How can a small protein cover a patch of leucine, valine and alanine while also satisfying the charged and polar groups around its rim? That is the problem posed by this largely helical site on a bacterial DUF721 domain-containing protein, approached here with a two-helix minibinder of 66 residues. All structures and binding outcomes are computational estimates, and none has been measured.

Target sequence: MRSLRELLERAAPPGVLEAARVLQAWEKVAGEDGLRADAEYRSGRLVLSASTSADAQELALRSESLRRRVNQHLGAEVVRELRVRSGTAR

Starting binder sequence: SEEELEEMLVNMAKQLLALLEVLEDFALEFAEEDPKVKSIIMKLFKKFMKKFRKIYKSFRELKNNQ

The predicted pose of the binder on its target:
Amino acid sequence: MRSLRELLERAAPPGVLEAARVLQAWEKVAGEDGLRADAEYRSGRLVLSASTSADAQELALRSESLRRRVNQHLGAEVVRELRVRSGTAR
Amino acid sequence: SEEELEEMLVNMAKQLLALLEVLEDFALEFAEEDPKVKSIIMKLFKKFMKKFRKIYKSFRELKNNQ
């Protein structure tokens, strides 16, 4: 396990591995709350895309709490901004 | 496109992290691991790593040509 983790960490570009870790943490937080949103991450910014404006508004109202919980799963202040929009992430 | 390849790399890295968690759970919860199940998961991880490196090579070539 240690050697496999080191293999992944050496093979993956730092930005790709960070994004993967953030999106994994988001999936855990979203699962805990039963939330559904497409997510993308880049350079400290996590963007959530909800299918309806009502879902987007709910996510936006909870955004600071969600950001803190994602960072709690990561063990560090990785996500500095959480943004919410309506539509598919792209 | 460059964005599509990057998204593929991120999704594959997520899958590799998930496989690592399963392997770590086996080591933590089962003192005597089932060698067959562990071997299958390790083979799957290595297969995904090979594909990941191939896609990363393509992504790097696209960035270098821009």
């Amino acid at each position: 396990m240690r050697s496999l983790r080191e293999l992944l960490e050496r093979a993956a570009p730092p930005g790709v591995l960070e994004a993967a870790r953030v999106l994994q943490a988001w999936e855990k937080v979203a699962g805990e709350d039963g939330l559904r949103a497409d997510a993308e991450y880049r350079s400290g910014r996590l963007v959530l895309s909800a299918s309806t404006s009502a879902d987007a508004q709910e996510l936006a109202l909870r955004s600071e709490s969600l950001r803190r919980r994602v960072n709690q799963h990561l063990g560090a202040e990785v996500v500095r901004e959480l943004r919410v929009r309506s539509g598919t992430a792209r | 496109s460059e964005e599509e390849l990057e998204e593929m790399l991120v999704n594959m890295a997520k899958q590799l992290l998930a496989l690592l968690e399963v392997l770590e759970d086996f080591a933590l919860e089962f003192a005597e691991e089932d060698p067959k199940v562990k071997s299958i998961i390790m083979k799957l991880f290595k297969k995904f790593m090979k594909k990941f490196r191939k896609i990363y090579k393509s992504f790097r070539e696209l960035k270098n040509n821009q």

Every substitution is in the binder. Each variant is built on and compared with the reference, the best design so far, which is initially the starting binder.

## Ala13Lys

Binder Ala13, in the first helix, only grazes target Leu8, Val16 and Ala20. Does Ala13Lys make the association less stable? Yes, it is predicted to be far less stable. No reliable bound arrangement emerges, probably because a long, charged side chain fits poorly in this nonpolar space.

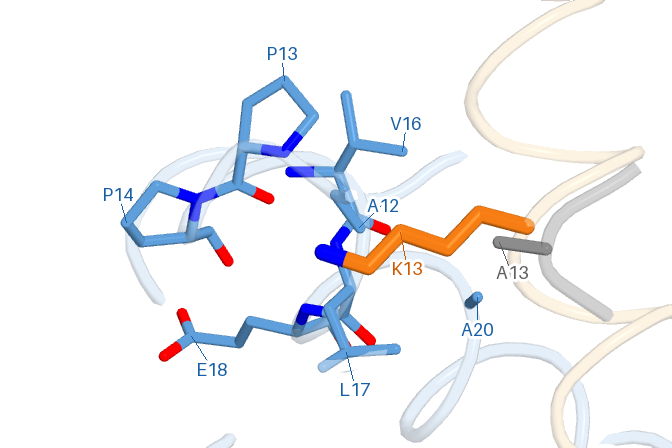
Ala13Lys is overlaid on the reference pose near target Val16, Leu17 and Ala20, with the old side chain gray, the new one orange and the target's residues blue. The close-ups each come from a single predicted structure, whose polar contacts are dashed; the description keeps to bonds found in a majority of the models.

## Val10Tyr/Ala18Glu/Phe52Leu

Binder Val10 rests on target Val16 and Ala19, binder Ala18 skims target Gln24, and the binder's second helix sets Phe52 against target Ala11 and Ala12. Is Val10Tyr/Ala18Glu/Phe52Leu expected to keep, gain or lose binding? It is likely to lose a great deal. Its placement is uncertain, and no single substitution can be blamed.

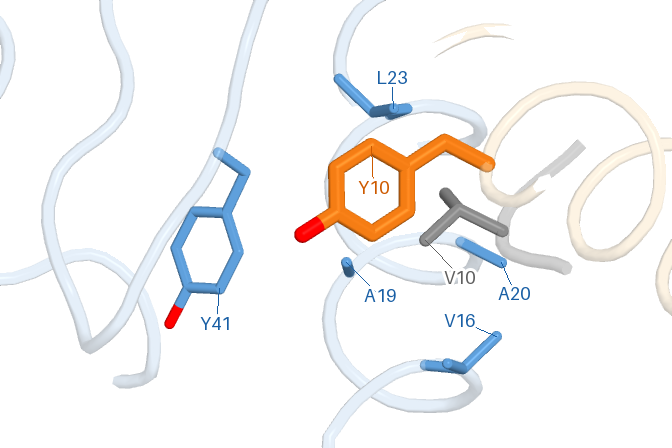
Val10Tyr is shown with target Val16, Ala19 and Leu23.

## Val10Trp

Val10Trp changes only the valine facing target Val16 and Ala19. Is this variant predicted to be the better binder? No, it is predicted to be much worse, with no dependable pose. An indole ring is probably too large to sit this close to the target helix.

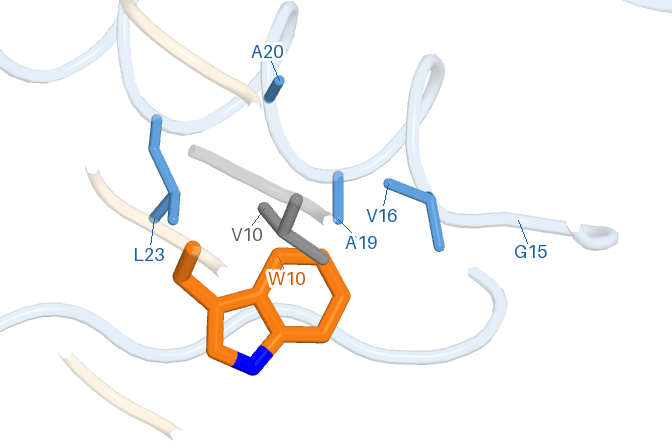
Val10Trp appears beside target Val16, Ala19 and Ala20.

## Ala13Phe/Glu24Leu

Binder Ala13 lies near target Leu8, Val16 and Ala20, while binder Glu24 touches target Met1 and forms a salt bridge with target Arg5. Is Ala13Phe/Glu24Leu harmful or helpful to the complex? It is modelled as very harmful, and the contacts are unresolved. Crowding by the ring, loss of the charge pair, or both could be responsible.

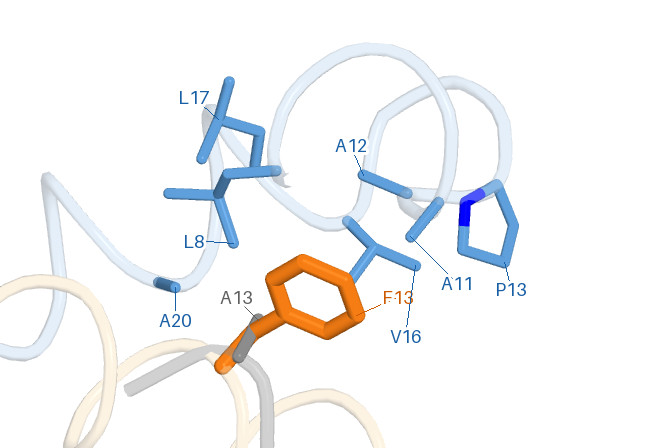
Ala13Phe is drawn among target Leu8, Val16 and Ala20.

## Leu16Phe

Binder Leu16, in the first helix, leans on target Leu8. Imagine a version that differs only by Leu16Phe: how would its affinity compare? Predicted affinity is lower than that of the reference, and the pose is uncertain. Both side chains are hydrophobic, so size or shape is the likely difficulty.

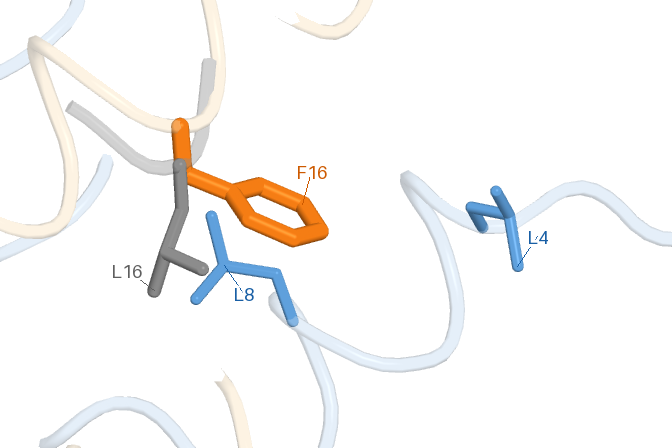
Leu16Phe is shown with target Leu4 and Leu8.

## Ala18Asp

Binder Ala18 makes only glancing contact with target Gln24. Is binding enhanced by Ala18Asp? Yes, predicted binding is enhanced, and this variant becomes the reference. The aspartate hydrogen-bonds to target Gln24, and binder Lys14 settles against target Gln24 and Glu27. These gains apparently outweigh placing a negative charge near that glutamate.

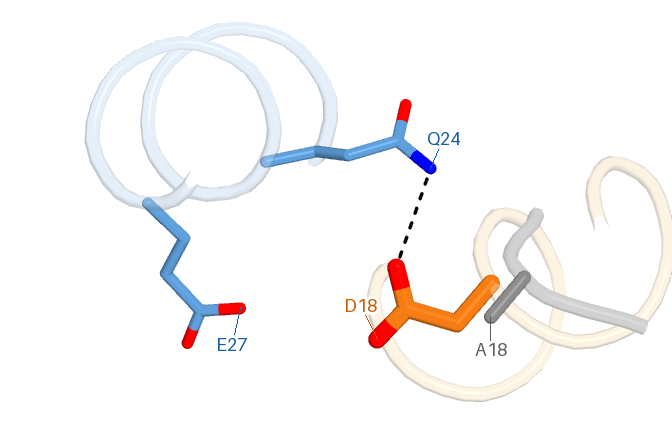
Ala18Asp appears with target Gln24 and Glu27.

## Asp18His

Binder Asp18 now bonds to target Gln24 but sits near the like charge of target Glu27. Does Asp18His make the association less stable? Yes, computed stability falls. Histidine hardly reaches the glutamine, suggesting that the hydrogen bond is worth more than relief from repulsion.

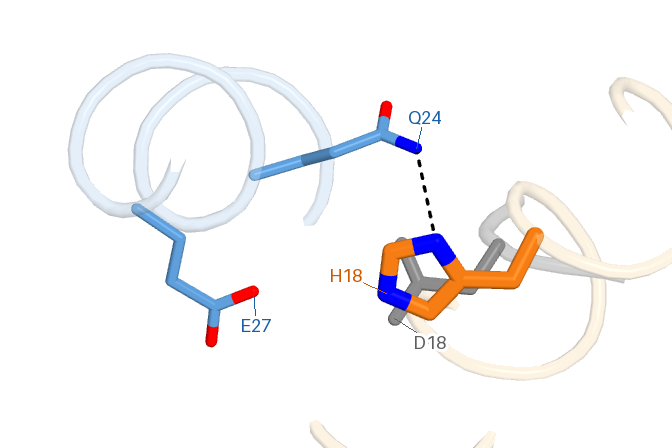
Asp18His is drawn beside target Gln24 and Glu27.

## Leu17His/Tyr56Trp

Binder Leu17 nestles among target Leu8, Leu17, Ala20 and Arg21, and binder Tyr56 covers Pro13 in a target loop. Should we expect Leu17His/Tyr56Trp to keep, gain or lose binding? A large loss is predicted, with no trustworthy pose. A polar ring in place of a central leucine is a plausible cause, although the tryptophan may contribute.

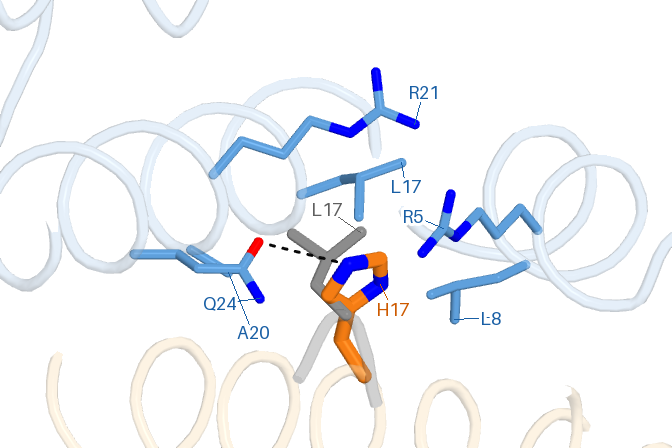
Leu17His is shown among target Leu8, Leu17, Ala20 and Arg21.

## Lys14Gln/Leu20Asn/Glu24Lys

Binder Lys14 and Glu24 form salt bridges with target Glu27 and Arg5, respectively, and binder Leu20 lies against target Leu4 and Arg5. Is Lys14Gln/Leu20Asn/Glu24Lys the better binder? No, it is predicted to be far worse and cannot be placed reliably. The substitutions remove complementary charges and a hydrophobic side chain together, and any of these losses could matter.

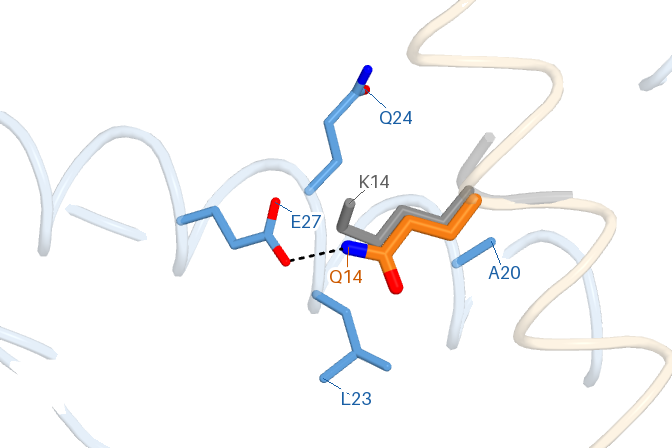
Lys14Gln appears with target Leu23, Gln24 and Glu27.

## Lys14Asn/Leu20Asp/Glu24Ile

The same binder residues, which engage target Glu27, Leu4 and Arg5, change in Lys14Asn/Leu20Asp/Glu24Ile. Is this harmful or helpful? It is computed to be severely harmful, leaving the bound geometry in doubt. Beyond the lost charge pairs, putting a carboxylate against target Leu4 is probably costly.

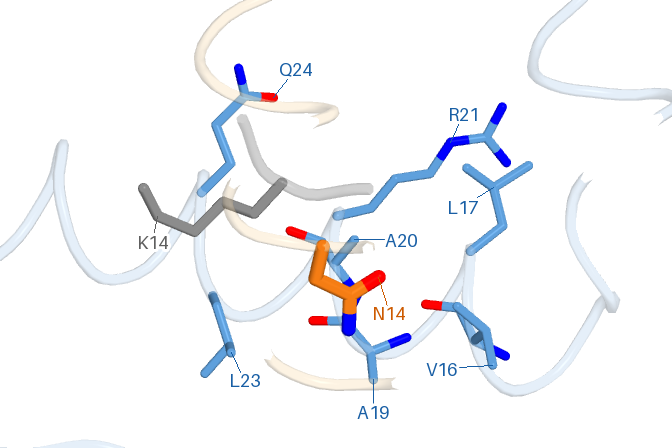
Lys14Asn is overlaid on the reference pose near target Ala20, Leu23 and Gln24.

## Glu6Phe

Binder Glu6, early in the first helix, just brushes target Arg42. If Glu6Phe were the only difference, how would affinity compare? Predicted affinity is roughly unchanged, so the reference stays. The ring lies across target Gly15, Val16 and Arg42, but these added contacts bring no clear benefit.

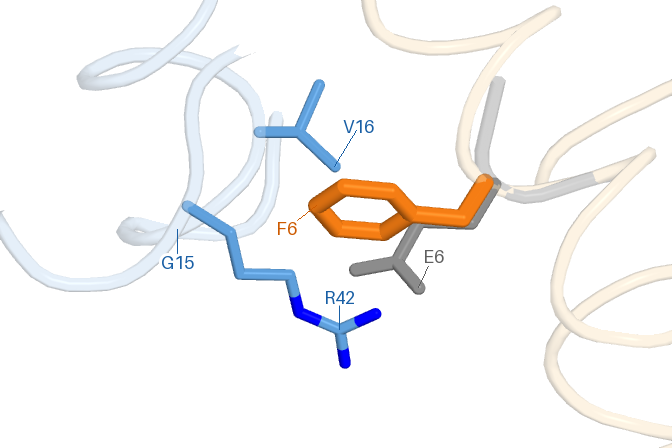
Glu6Phe is shown with target Gly15, Val16 and Arg42.

## Asp18Glu/Glu24Asp/Phe52Leu

Binder Asp18 and Glu24 pair with target Gln24 and Arg5, while binder Phe52 covers target Ala11, Ala12 and Val16. Is binding enhanced by Asp18Glu/Glu24Asp/Phe52Leu? No, predicted binding is greatly diminished, and no pose is convincing. Each substitution preserves chemical class, so reach or shape presumably matters at one or more of these positions.

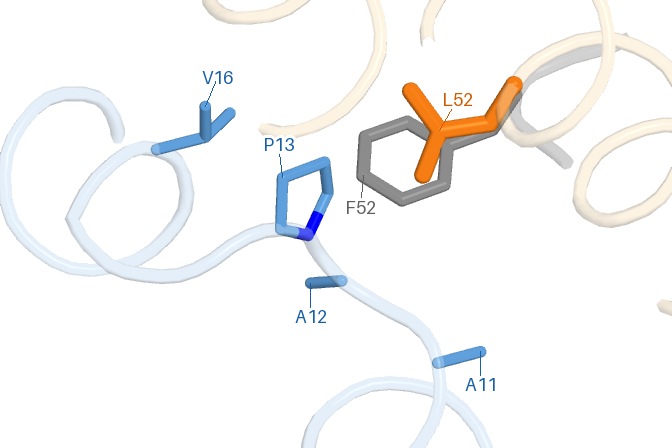
Phe52Leu is drawn beside target Ala11, Ala12 and Val16.

## Leu9Trp

Binder Leu9, in the first helix, presses against target Val16. Does Leu9Trp make the association less stable? Yes, the modelled association is much less stable. Its contacts cannot be read with confidence, but tryptophan may be too bulky beside the target loop.

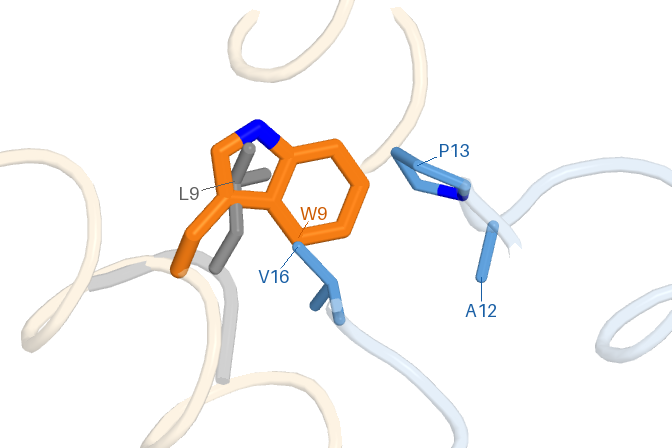
Leu9Trp appears near target Ala12, Pro13 and Val16.

## Glu6Phe/Glu7Gln/Glu24Asp

Binder Glu6 skims target Arg42, binder Glu7 has no consistent partner, and binder Glu24 pairs with target Arg5. Is Glu6Phe/Glu7Gln/Glu24Asp expected to keep, gain or lose binding? It is likely to gain binding, and all three substitutions enter the reference.

Binder Phe6 covers target Gly15, Val16 and Arg42, binder Gln7 meets target Glu40, and binder Asp24 keeps the salt bridge. Binder Glu2 and Glu3 also pair with target Arg42. Since Glu6Phe alone is about neutral, removing a negative charge near target Glu40 may contribute, though no variant isolates this.

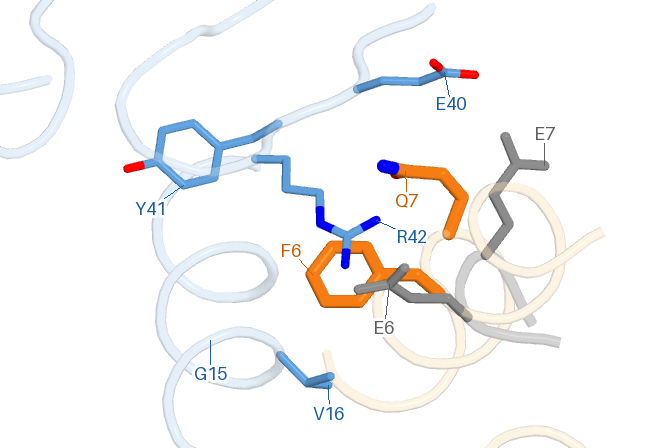
Glu6Phe and Glu7Gln are shown with target Val16, Glu40, Tyr41 and Arg42.

## Leu23Lys/Leu44Lys

Binder Leu23 touches target Met1, whereas binder Leu44, in the second helix, makes no lasting target contact. Is Leu23Lys/Leu44Lys predicted to be the better binder? No, it is predicted to be worse. Neither lysine holds on to the target, and binder Phe52 loses contact with target Ala11 and Val16. Lost or shifted hydrophobic packing may explain the decline.

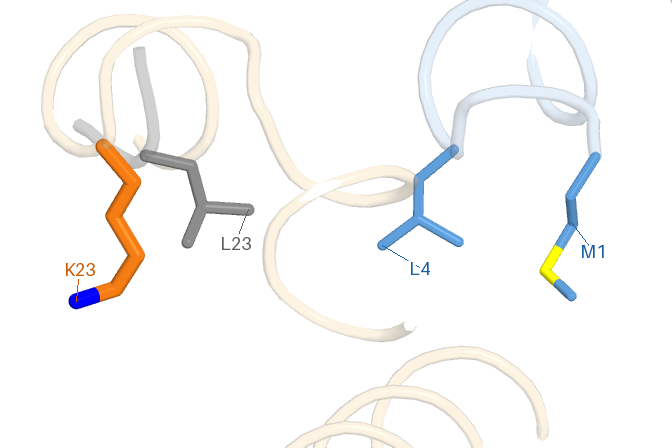
Leu23Lys is drawn with target Met1 and Leu4.

## Glu21Asn

Binder Glu21, in the first helix, hydrogen-bonds to target Gln24. Is Glu21Asn harmful or helpful? Neither: it is predicted to be roughly neutral and is not kept. The asparagine bonds to target Arg5 instead, apparently an even exchange.

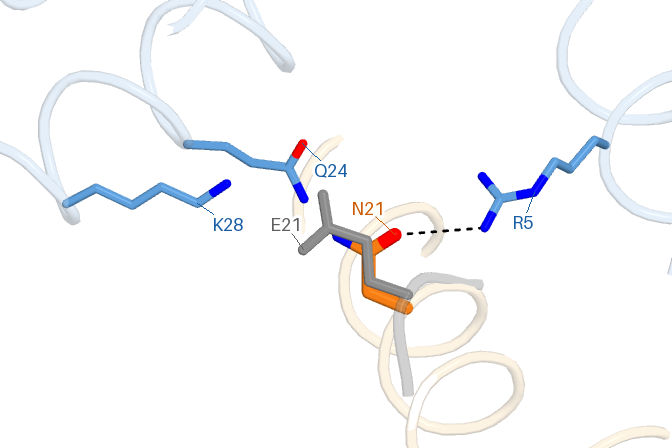
Glu21Asn appears with target Arg5, Gln24 and Lys28.

## Val10Ala/Tyr56Val

Binder Val10 now contacts target Val16, Ala19 and Leu23, and binder Tyr56 rests on target Pro13. Imagine the reference with Val10Ala/Tyr56Val: how would its affinity compare? Predicted affinity is far higher, making this the new reference.

The alanine touches the target helix only lightly, and the valine still meets target Pro13. Binder Phe6 reaches target Ala19, binder Leu9 reaches target Pro13, and binder Gln7 hydrogen-bonds to the backbone of target Tyr41. Smaller side chains may let their neighbours settle closer, consistent with the Val10Trp result, but the credit belongs to the pair.

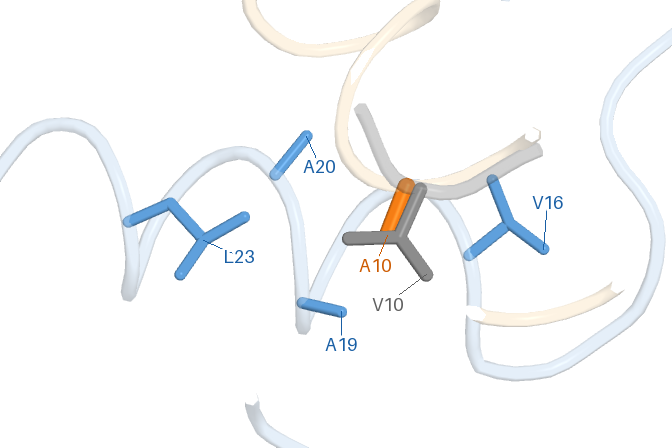
Val10Ala is shown with target Val16, Ala19, Ala20 and Leu23.

## Gln7Lys/Leu9Met/Ala13Trp

Binder Gln7 engages target Glu40 and Tyr41, binder Leu9 meets target Pro13 and Val16, and binder Ala13 grazes the patch around target Leu8. Is binding enhanced by Gln7Lys/Leu9Met/Ala13Trp? No, computed binding is sharply diminished.

The lysine trades the backbone hydrogen bond for a salt bridge with target Glu40, and the methionine keeps the leucine's partners. The tryptophan contacts target Ala11, Ala12 and Val16 and bonds to the backbone of target Leu8, a residue that binder Leu17 and Phe52 no longer cover. It may be displacing useful packing, which would fit the other enlargements of binder Ala13.

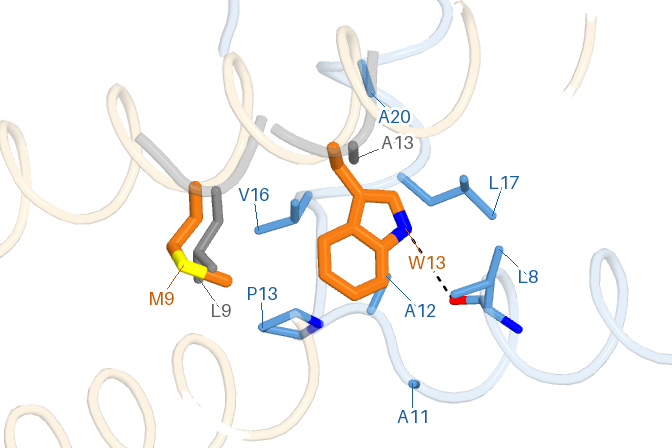
Ala13Trp and Leu9Met are drawn among target Leu8, Ala12, Pro13 and Val16.

## Met42Glu

Binder Met42, in the second helix, lies against target Leu4. Does Met42Glu make the association less stable? No, predicted stability is about the same, and the reference stands. The glutamate still touches target Leu4, now joined by binder Lys46, suggesting an edge position that tolerates charge.

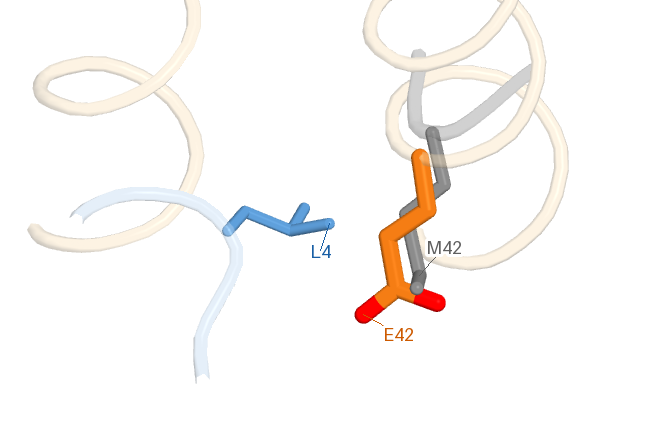
Met42Glu appears beside target Leu4.

## The resulting design

The best design overall carries Glu6Phe/Glu7Gln/Val10Ala/Ala18Asp/Glu24Asp/Tyr56Val. It is predicted to bind far better than the starting binder, with a confidently modelled interface.

Final binder sequence: SEEELFQMLANMAKQLLDLLEVLDDFALEFAEEDPKVKSIIMKLFKKFMKKFRKIVKSFRELKNNQ

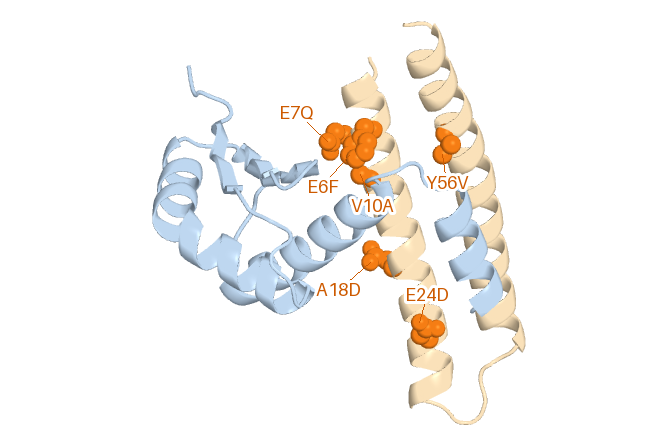
The whole final complex shows the target in pale blue and the binder in pale orange, with side chains that differ from the start as orange spheres.

What, then, does this target want? The predictions favor a close-fitting hydrophobic face: leucines at binder positions 9, 16, 17 and 20, supported by binder Phe45, Met49 and Phe52, covering target Leu4, Leu8, Val16 and Ala20. They favor alanine at binder position 13 and, as a pair, alanine at 10 with valine at 56.

Around that face, they favor matched polar partners: binder Lys14 with target Glu27, binder Asp18 with target Gln24, and an acid at binder position 24 with target Arg5. Binder Glu2, Glu3, Phe6 and Gln7 extend the interface to the target strand from Glu40 to Arg42. Among these, only Asp18 has a predicted benefit shown in isolation, while binder positions 6, 21 and 42 each tolerate the change tried.

The predictions argue against bulky side chains at binder positions 9, 10, 13 and 16 and, less certainly because those substitutions come in groups, against polar replacements for binder Leu17, Leu20 and Leu23. At the centre of this site, they favor side chains small enough to let the helices sit close together.